Tuning a minibinder against a Rhizopus translocase subunit

The target was a mitochondrial import inner membrane translocase subunit from Rhizopus. Its binding site ran along helices and a connecting loop, where hydrophobic side chains lay among polar and charged ones.

Target sequence: MSQQFSQNDQRELGQFLEAEQAKARVQQTVHSLTDNCWDKCISKVNNKLDRSEEACLANCVDRFLDTSLFIVKRLEDLRSSAM

Starting binder, a 75-residue design with three helices: MSRLRRFLIELVSLPVELRLAELRGASPEEIRELERRVEEANERVAEEMARIAREVGLKPGGPEFMRALEEAARQ

Structure prediction before any mutation:
């Protein structure tokens, strides 16, 4: 239908595509996190997740968040020092 | 931060629920619903991470932000 895009429409489409690509990259990283947490915490296939497996998965997520927060704080410090 | 923690715990737990449903022979509709929940959890996590990247002045999905996340995911 609309084959002609305005410059504003082209910017909006480009921003949307970049946001979708960014989401895909994050999802790939989260899949890697999930696989790592499974490898560390799930040693057998059971009918249900037991309490120690649940705690192990939560601790795995907490380690990821702690590391991510540390890296984010370091990047913030670098941007602040650029003044 | 506490939002991302909740979303991630759900996301790492849902594949277990999906696999258990498959093993017990759950209906295709139940399996599709669990798959939808996994995709929704992926999207919530991705959106929350993108918000955090913007707060620190990084481009969501950019190489600096993604390298940090990949290192964190490896432990």
């Amino acid at each position: 239908m609309s084959q002609q895009f305005s410059q504003n429409d082209q910017r909006e489409l480009g921003q949307f595509l970049e946001a979708e690509q960014a989401k895909a990259r994050v999802q790939q990283t989260v899949h890697s996190l999930t696989d790592n947490c499974w490898d560390k915490c799930i040693s057998k296939v059971n009918n249900k997740l037991d309490r120690s497996e649940e705690a192990c998965l939560a601790n795995c997520v907490d380690r990821f968040l702690d590391t991510s927060l540390f890296i984010v704080k370091r990047l913030e410090d670098l941007r602040s020092s650029a003044m | 931060m506490s939002r991302l923690r909740r979303f991630l715990i759900e996301l790492v737990s849902l594949p277990v629920e999906l696999r258990l449903a498959e093993l017990r022979g759950a209906s295709p509709e139940e399996i599709r619903e669990l798959e939808r929940r996994v995709e929704e959890a992926n999207e919530r996590v991705a959106e929350e991470m993108a918000r955090i990247a913007r707060e620190v002045g990084l481009k969501p999905g950019g190489p600096e932000f993604m390298r940090a996340l990949e290192e964190a995911a490896r432990q």

All structures and binding effects described here came from computational prediction, not from experiment. Each candidate was built on and compared with the best design so far, called the template, and its mutations were carried forward only if it did better.

The first candidate modified the binder through p.Glu47Asp and p.Met49Arg, and its predicted affinity fell. In binder helix 2, Glu47 had no stable partner, whereas Met49 lay against target Val26 and Phe64. The candidate could not be placed reliably on the target. A charge on that hydrophobic patch was the likelier cause, though the two mutations were not separated.

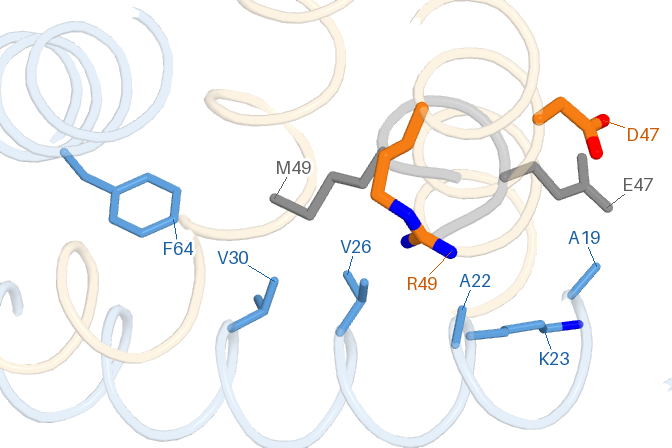
Binder p.Met49Arg and p.Glu47Asp, with old side chains gray, new ones orange, and target residues, including Lys23, Val26 and Phe64, blue. In every panel, a dashed line is a polar contact in that particular model; the text goes by what most predictions agree on, which may be fewer bonds.

The pair p.Val12Trp and p.Val56Asp registered a large drop in predicted affinity. Val12 of binder helix 1 had touched target Val61, while Val56 of helix 2 had met target Val72 and Glu76. No dependable pose emerged. Tryptophan may have been too bulky, and aspartate may have been repelled by Glu76.

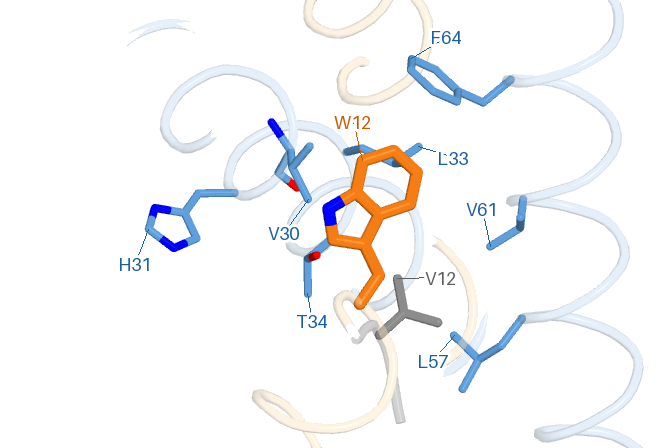
The p.Val12Trp mutation, laid onto the template's pose, near target Leu33, Val61 and Phe64.

In the candidate with p.Leu11Tyr and p.Glu47Asp, predicted recognition of the target was about equal to the template's. Binder Tyr11 kept the leucine's contact with target Val30 and added a hydrogen bond to target His31, while binder Asp47 formed a salt bridge with target Lys23. Such polar contacts may barely have repaid the cost of displacing water.

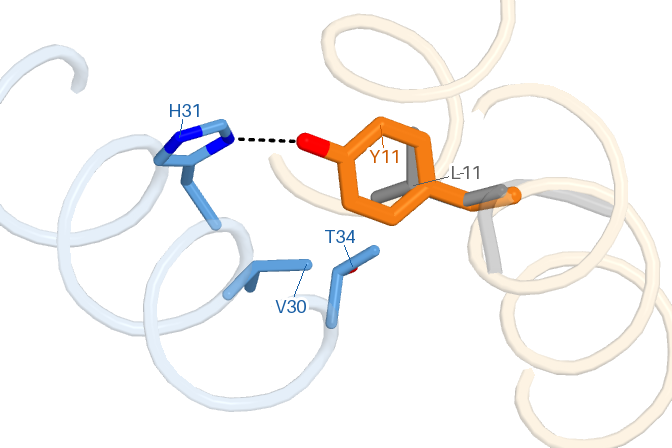
Binder p.Leu11Tyr beside target Val30, His31 and Thr34.

With p.Arg5Ile, p.Met66Phe and p.Ala68Phe, the interface was predicted to bind worse. Binder Arg5 had formed a salt bridge with target Asp62. In helix 3, Met66 had rested on target Arg25 and Val26, and Ala68 on target Ile71. The new pose was uncertain, and either the missing charge or crowding by the rings could have been responsible.

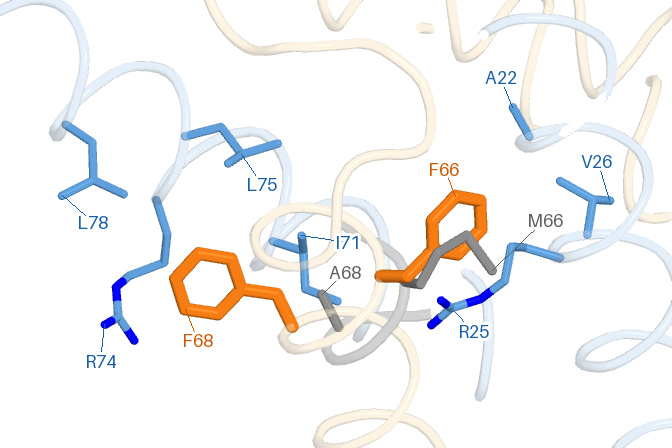
Binder p.Met66Phe and p.Ala68Phe near target Arg25, Val26 and Ile71.

When the binder was modified through p.Met66Asp and p.Ala73Ser, its computed affinity held roughly steady. Binder Asp66 kept target Arg25 but lost Val26. Binder Ala73 had packed against target Leu33 and Phe64, whereas serine only grazed Thr29 and Phe64. The contacts did not explain why these losses cost so little.

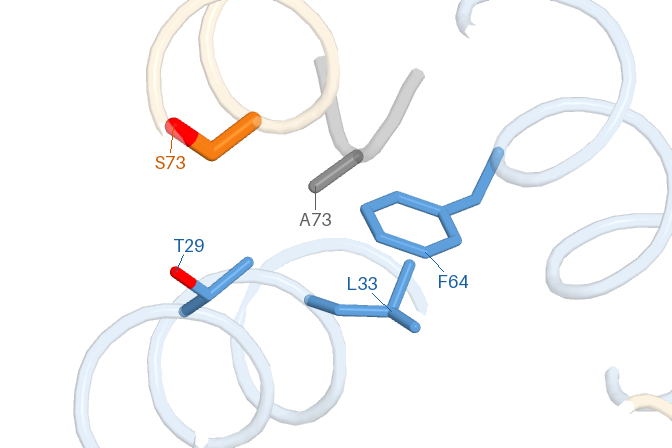
Binder p.Ala73Ser with target Thr29, Leu33 and Phe64.

The single mutation p.Val56Phe registered a rise in predicted affinity. The ring kept the valine's contacts with target Val72 and Glu76 and also reached target Leu69, although a backbone hydrogen bond to target Arg79 was lost. Nearby, binder Leu58 settled against Val72. A larger hydrophobic group apparently covered this surface better, and the candidate became the template.

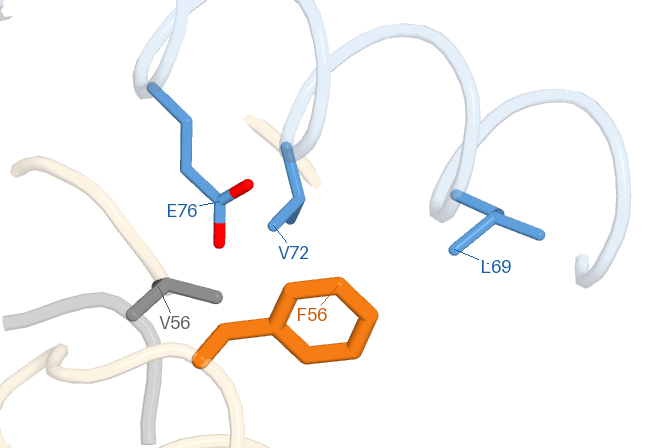
Binder p.Val56Phe with target Leu69, Val72 and Glu76.

In the p.Leu4Phe and p.Met66Ser candidate, modelled recognition was poorer than in the new template. Binder Phe4 touched target Leu65, just as leucine had, so its bulk brought no new partner. Binder Ser66 retained target Arg25 but not Val26, and binder Phe56 slipped off target Leu69. Thinner hydrophobic packing was a plausible cause, attributable to neither mutation alone.

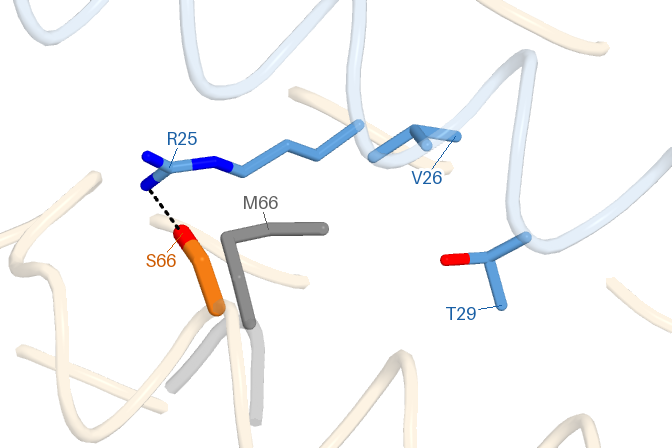
Binder p.Met66Ser beside target Arg25, Val26 and Thr29.

For p.Ile9Asn, p.Leu11His and p.Leu58Val together, the interface was expected to bind far worse. Binder Ile9 had covered target Ala58 and Val61, Leu11 had met target Val30, and Leu58 target Val72. No credible pose remained, perhaps because helix 1 became more polar while the loop side chain was also shortened.

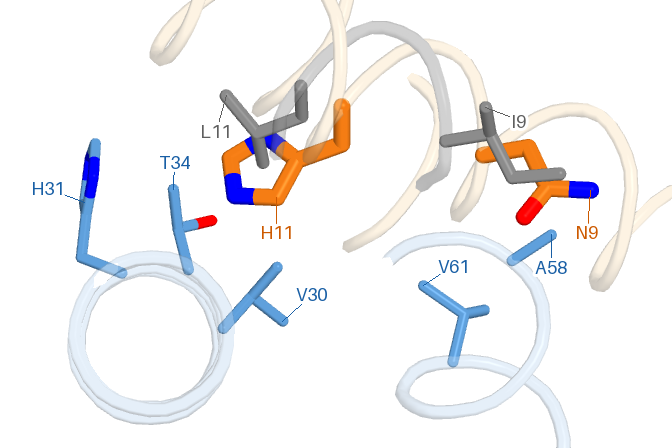
Binder p.Leu11His and p.Ile9Asn near target Val30, Ala58 and Val61.

Modifying the binder through p.Leu8Ile lowered its predicted affinity. From helix 1, Leu8 had reached target Val30, Val61, Phe64 and Leu65. Isoleucine lost Val30, and packing by binder Met49, Phe56 and Leu58 also thinned. Isoleucine matches leucine in size but branches closer to the backbone, so the result suggested that shape mattered here.

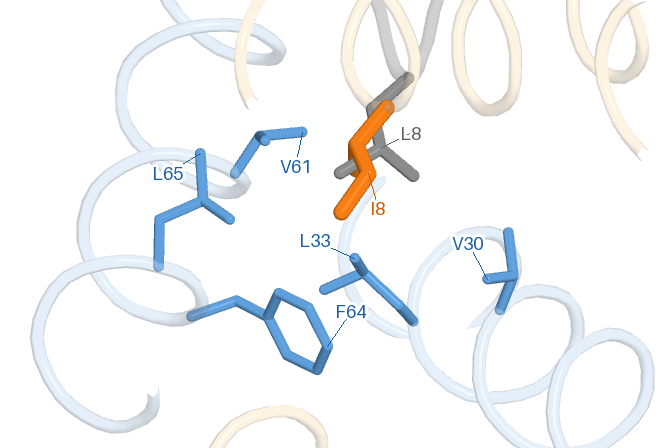
Binder p.Leu8Ile among target Val30, Val61, Phe64 and Leu65.

The pair p.Leu4Lys and p.Phe56Arg sent computed affinity sharply down. Binder Leu4 had lain on target Leu65, and Phe56 on target Leu69, Val72 and Glu76. The candidate found no trustworthy placement. Both mutations put charges against largely nonpolar surface, for which any attraction to Glu76 apparently failed to compensate.

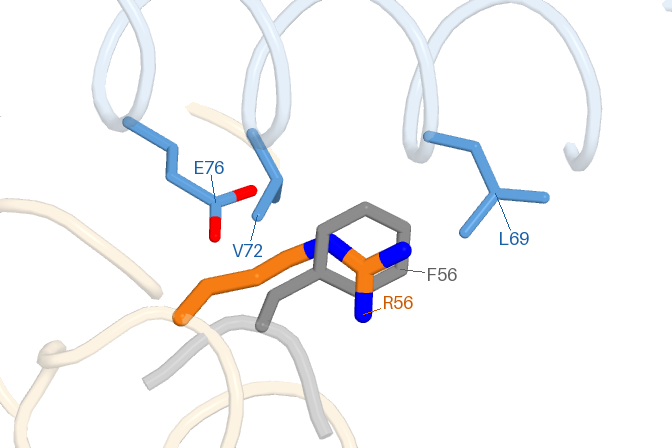
Binder p.Phe56Arg near target Leu69, Val72 and Glu76.

In the p.Ala72Phe candidate, predicted recognition was poorer than in the template. The methyl group of binder Ala72 had nestled against target Phe64, Thr67 and Ser68. With phenylalanine the pose became uncertain, probably because helix 3 approached the target too closely there to admit a ring.

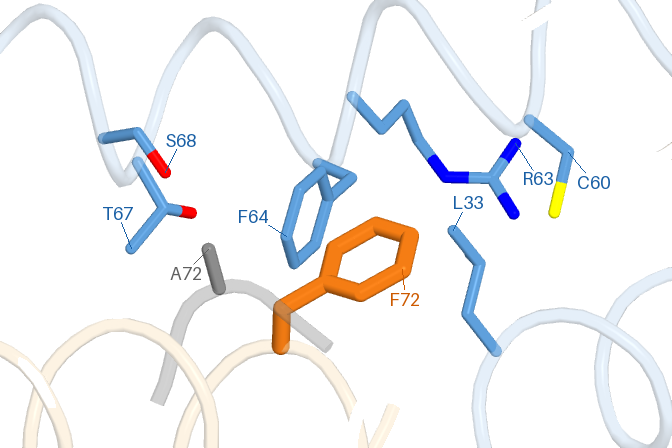
Binder p.Ala72Phe with target Phe64, Thr67 and Ser68.

For p.Leu8Ile combined with p.Lys59Asn, the modelled interface bound worse. Binder Ile8 again lost target Val30, and in the binder's loop, the salt bridge from Lys59 to target Glu18 became a hydrogen bond from asparagine. Since p.Leu8Ile had been unfavorable alone, the effect of the loop mutation remained unclear.

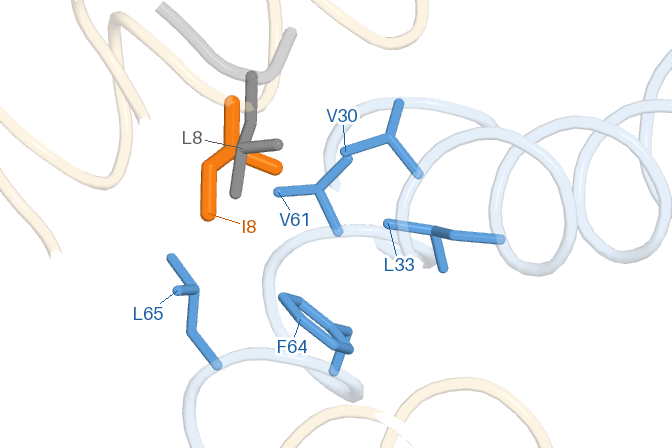
Binder p.Leu8Ile near target Val30, Leu33, Val61 and Phe64.

The binder was next modified through p.Val16Ile, p.Phe56Tyr and p.Ala72Val, and its predicted affinity fell. Binder Ile16 kept target Trp38 and Ile42, exchanging Leu49 for Thr34 and Leu57. However, binder Tyr56 and Val72 held none of their predecessors' contacts steadily. The added hydroxyl or the extra bulk at position 72 may have disturbed the fit.

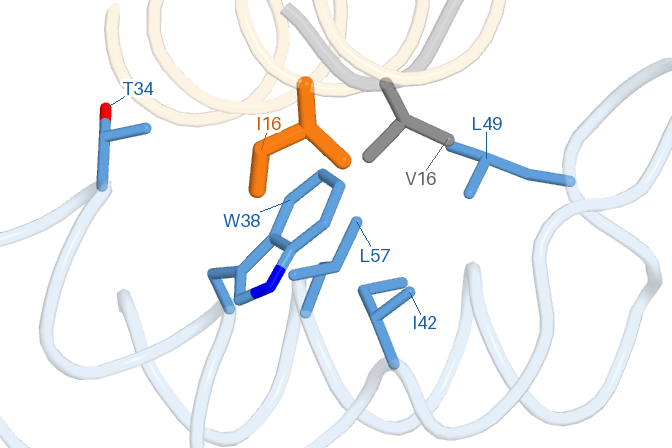
Binder p.Val16Ile among target Thr34, Trp38, Ile42 and Leu57.

The mutation p.Leu8Val registered a decline in computed affinity. No reliable pose was obtained, and valine was presumably too short to span target Val30, Val61, Phe64 and Leu65 as leucine had. Like isoleucine, it also branches beside the backbone, which suits a helix less well.

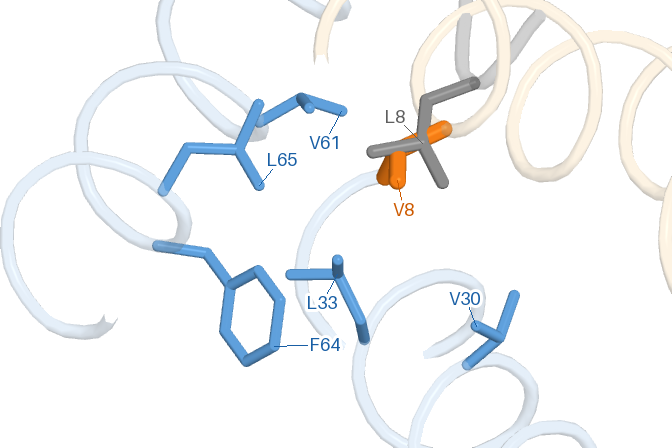
Binder p.Leu8Val with target Val30, Val61, Phe64 and Leu65.

In the candidate carrying p.Leu11Ala, p.Val16Ile and p.Leu20Glu, predicted recognition improved over the template. Binder Ala11 only brushed target Val30, where leucine had packed, while Ile16 again reached target Thr34 and Leu57. Binder Glu20 kept target Val45 and traded Asn46 and Asn47 for Trp38. Helix 1 may have seated better around Trp38, but no mutation could be credited alone. All three entered the template.

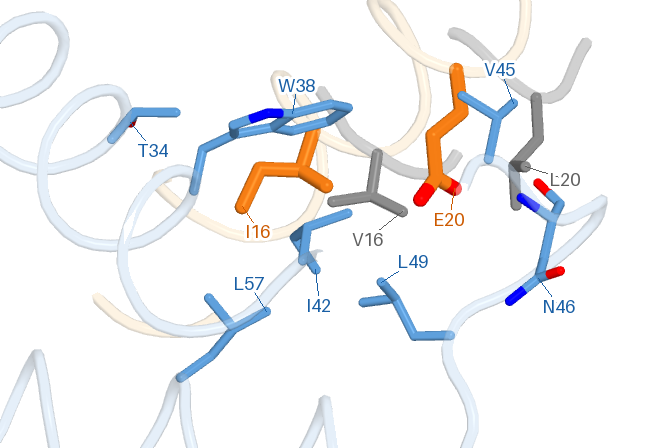
Binder p.Leu20Glu and p.Val16Ile near target Thr34, Trp38, Val45 and Leu57.

With p.Met66Asp and p.Arg74Asn, the interface was predicted to bind worse. Binder Asp66 gained a salt bridge to target Arg25 but gave up Val26, while binder position 74 scarcely reached target Asn36 in either form. The lost packing may have mattered, although p.Met66Asp had been tolerated in an earlier combination, so the cause was unsettled.

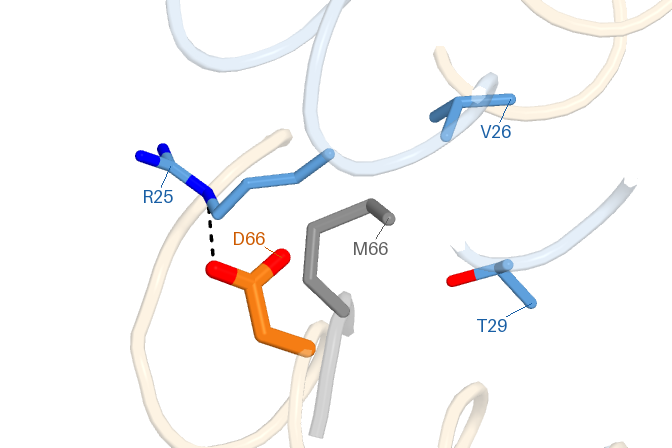
Binder p.Met66Asp beside target Arg25, Val26 and Thr29.

Modification through p.Leu58Phe and p.Leu69Phe raised the binder's predicted affinity. In this template, binder Leu58 had only skimmed target Arg79, whereas Phe58 lay against target Val72, Leu75, Glu76 and Arg79. Binder Phe69 kept target Phe64 and added Ser68 and Val72. The rings seemed to fill spare room around Val72, and both were carried forward.

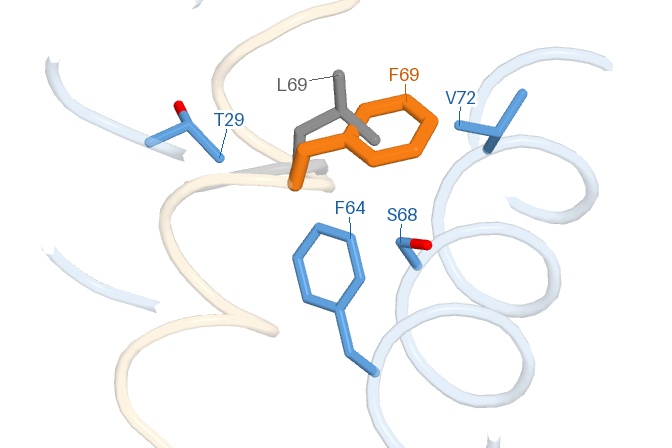
Binder p.Leu69Phe with target Phe64, Ser68 and Val72.

The pair p.Pro15Leu and p.Ala68Val moved computed affinity up. Binder Pro15 had hardly touched target Trp38, whereas leucine packed against target His31 and Thr34. Binder Val68 kept target Ile71 and gained Ser68 and Val72. Both mutations extended the packing, and removing proline may also have steadied helix 1. Both were retained.

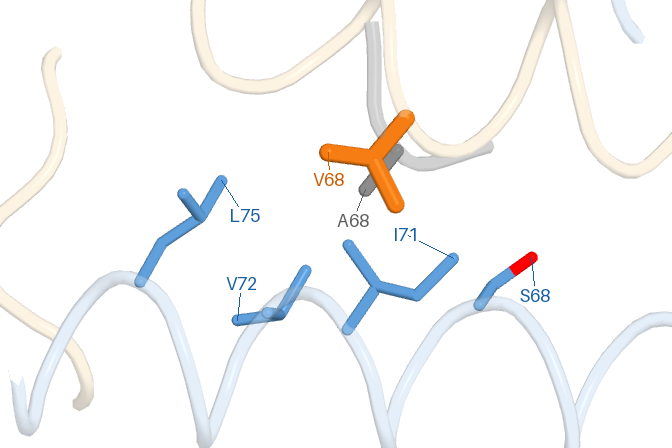
Binder p.Ala68Val beside target Ser68, Ile71 and Val72.

That candidate was the best overall and was predicted to bind far better than the starting design. It carried p.Leu11Ala, p.Pro15Leu, p.Val16Ile, p.Leu20Glu, p.Val56Phe, p.Leu58Phe, p.Ala68Val and p.Leu69Phe.

Final sequence: MSRLRRFLIEAVSLLIELREAELRGASPEEIRELERRVEEANERVAEEMARIAREFGFKPGGPEFMRVFEEAARQ

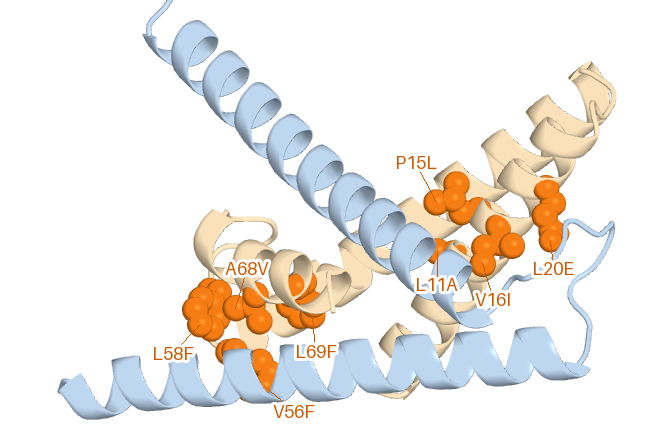
The final complex, with the target pale blue, the binder pale orange and the mutated side chains as orange spheres.

The predictions favored broad hydrophobic coverage, with each side chain sized to its place. Around target Val72, they preferred phenylalanine at binder positions 56, 58 and 69 and valine at 68, although only Phe56 was tested alone. In helix 1, they favored leucine at 8, against target Val61, Phe64 and Leu65, flanked by aliphatic residues at 4, 9 and 12. Binder Leu15, Ile16 and Glu20 covered the region around target Thr34 and Trp38. The best design also kept binder Met49 and Met66 on target Val26, a small alanine at 72, and salt bridges from binder Arg5 and Lys59 to target Asp62 and Glu18, respectively.

The predictions disfavored isoleucine or valine at binder position 8 and bulk at 72. From combined mutations, they also argued against charges at 4, 49 and 56, a polar residue at 9 and a large ring at 12. New salt bridges and hydrogen bonds did not ensure improvement, whereas every predicted gain came with side chains packing against new parts of the target.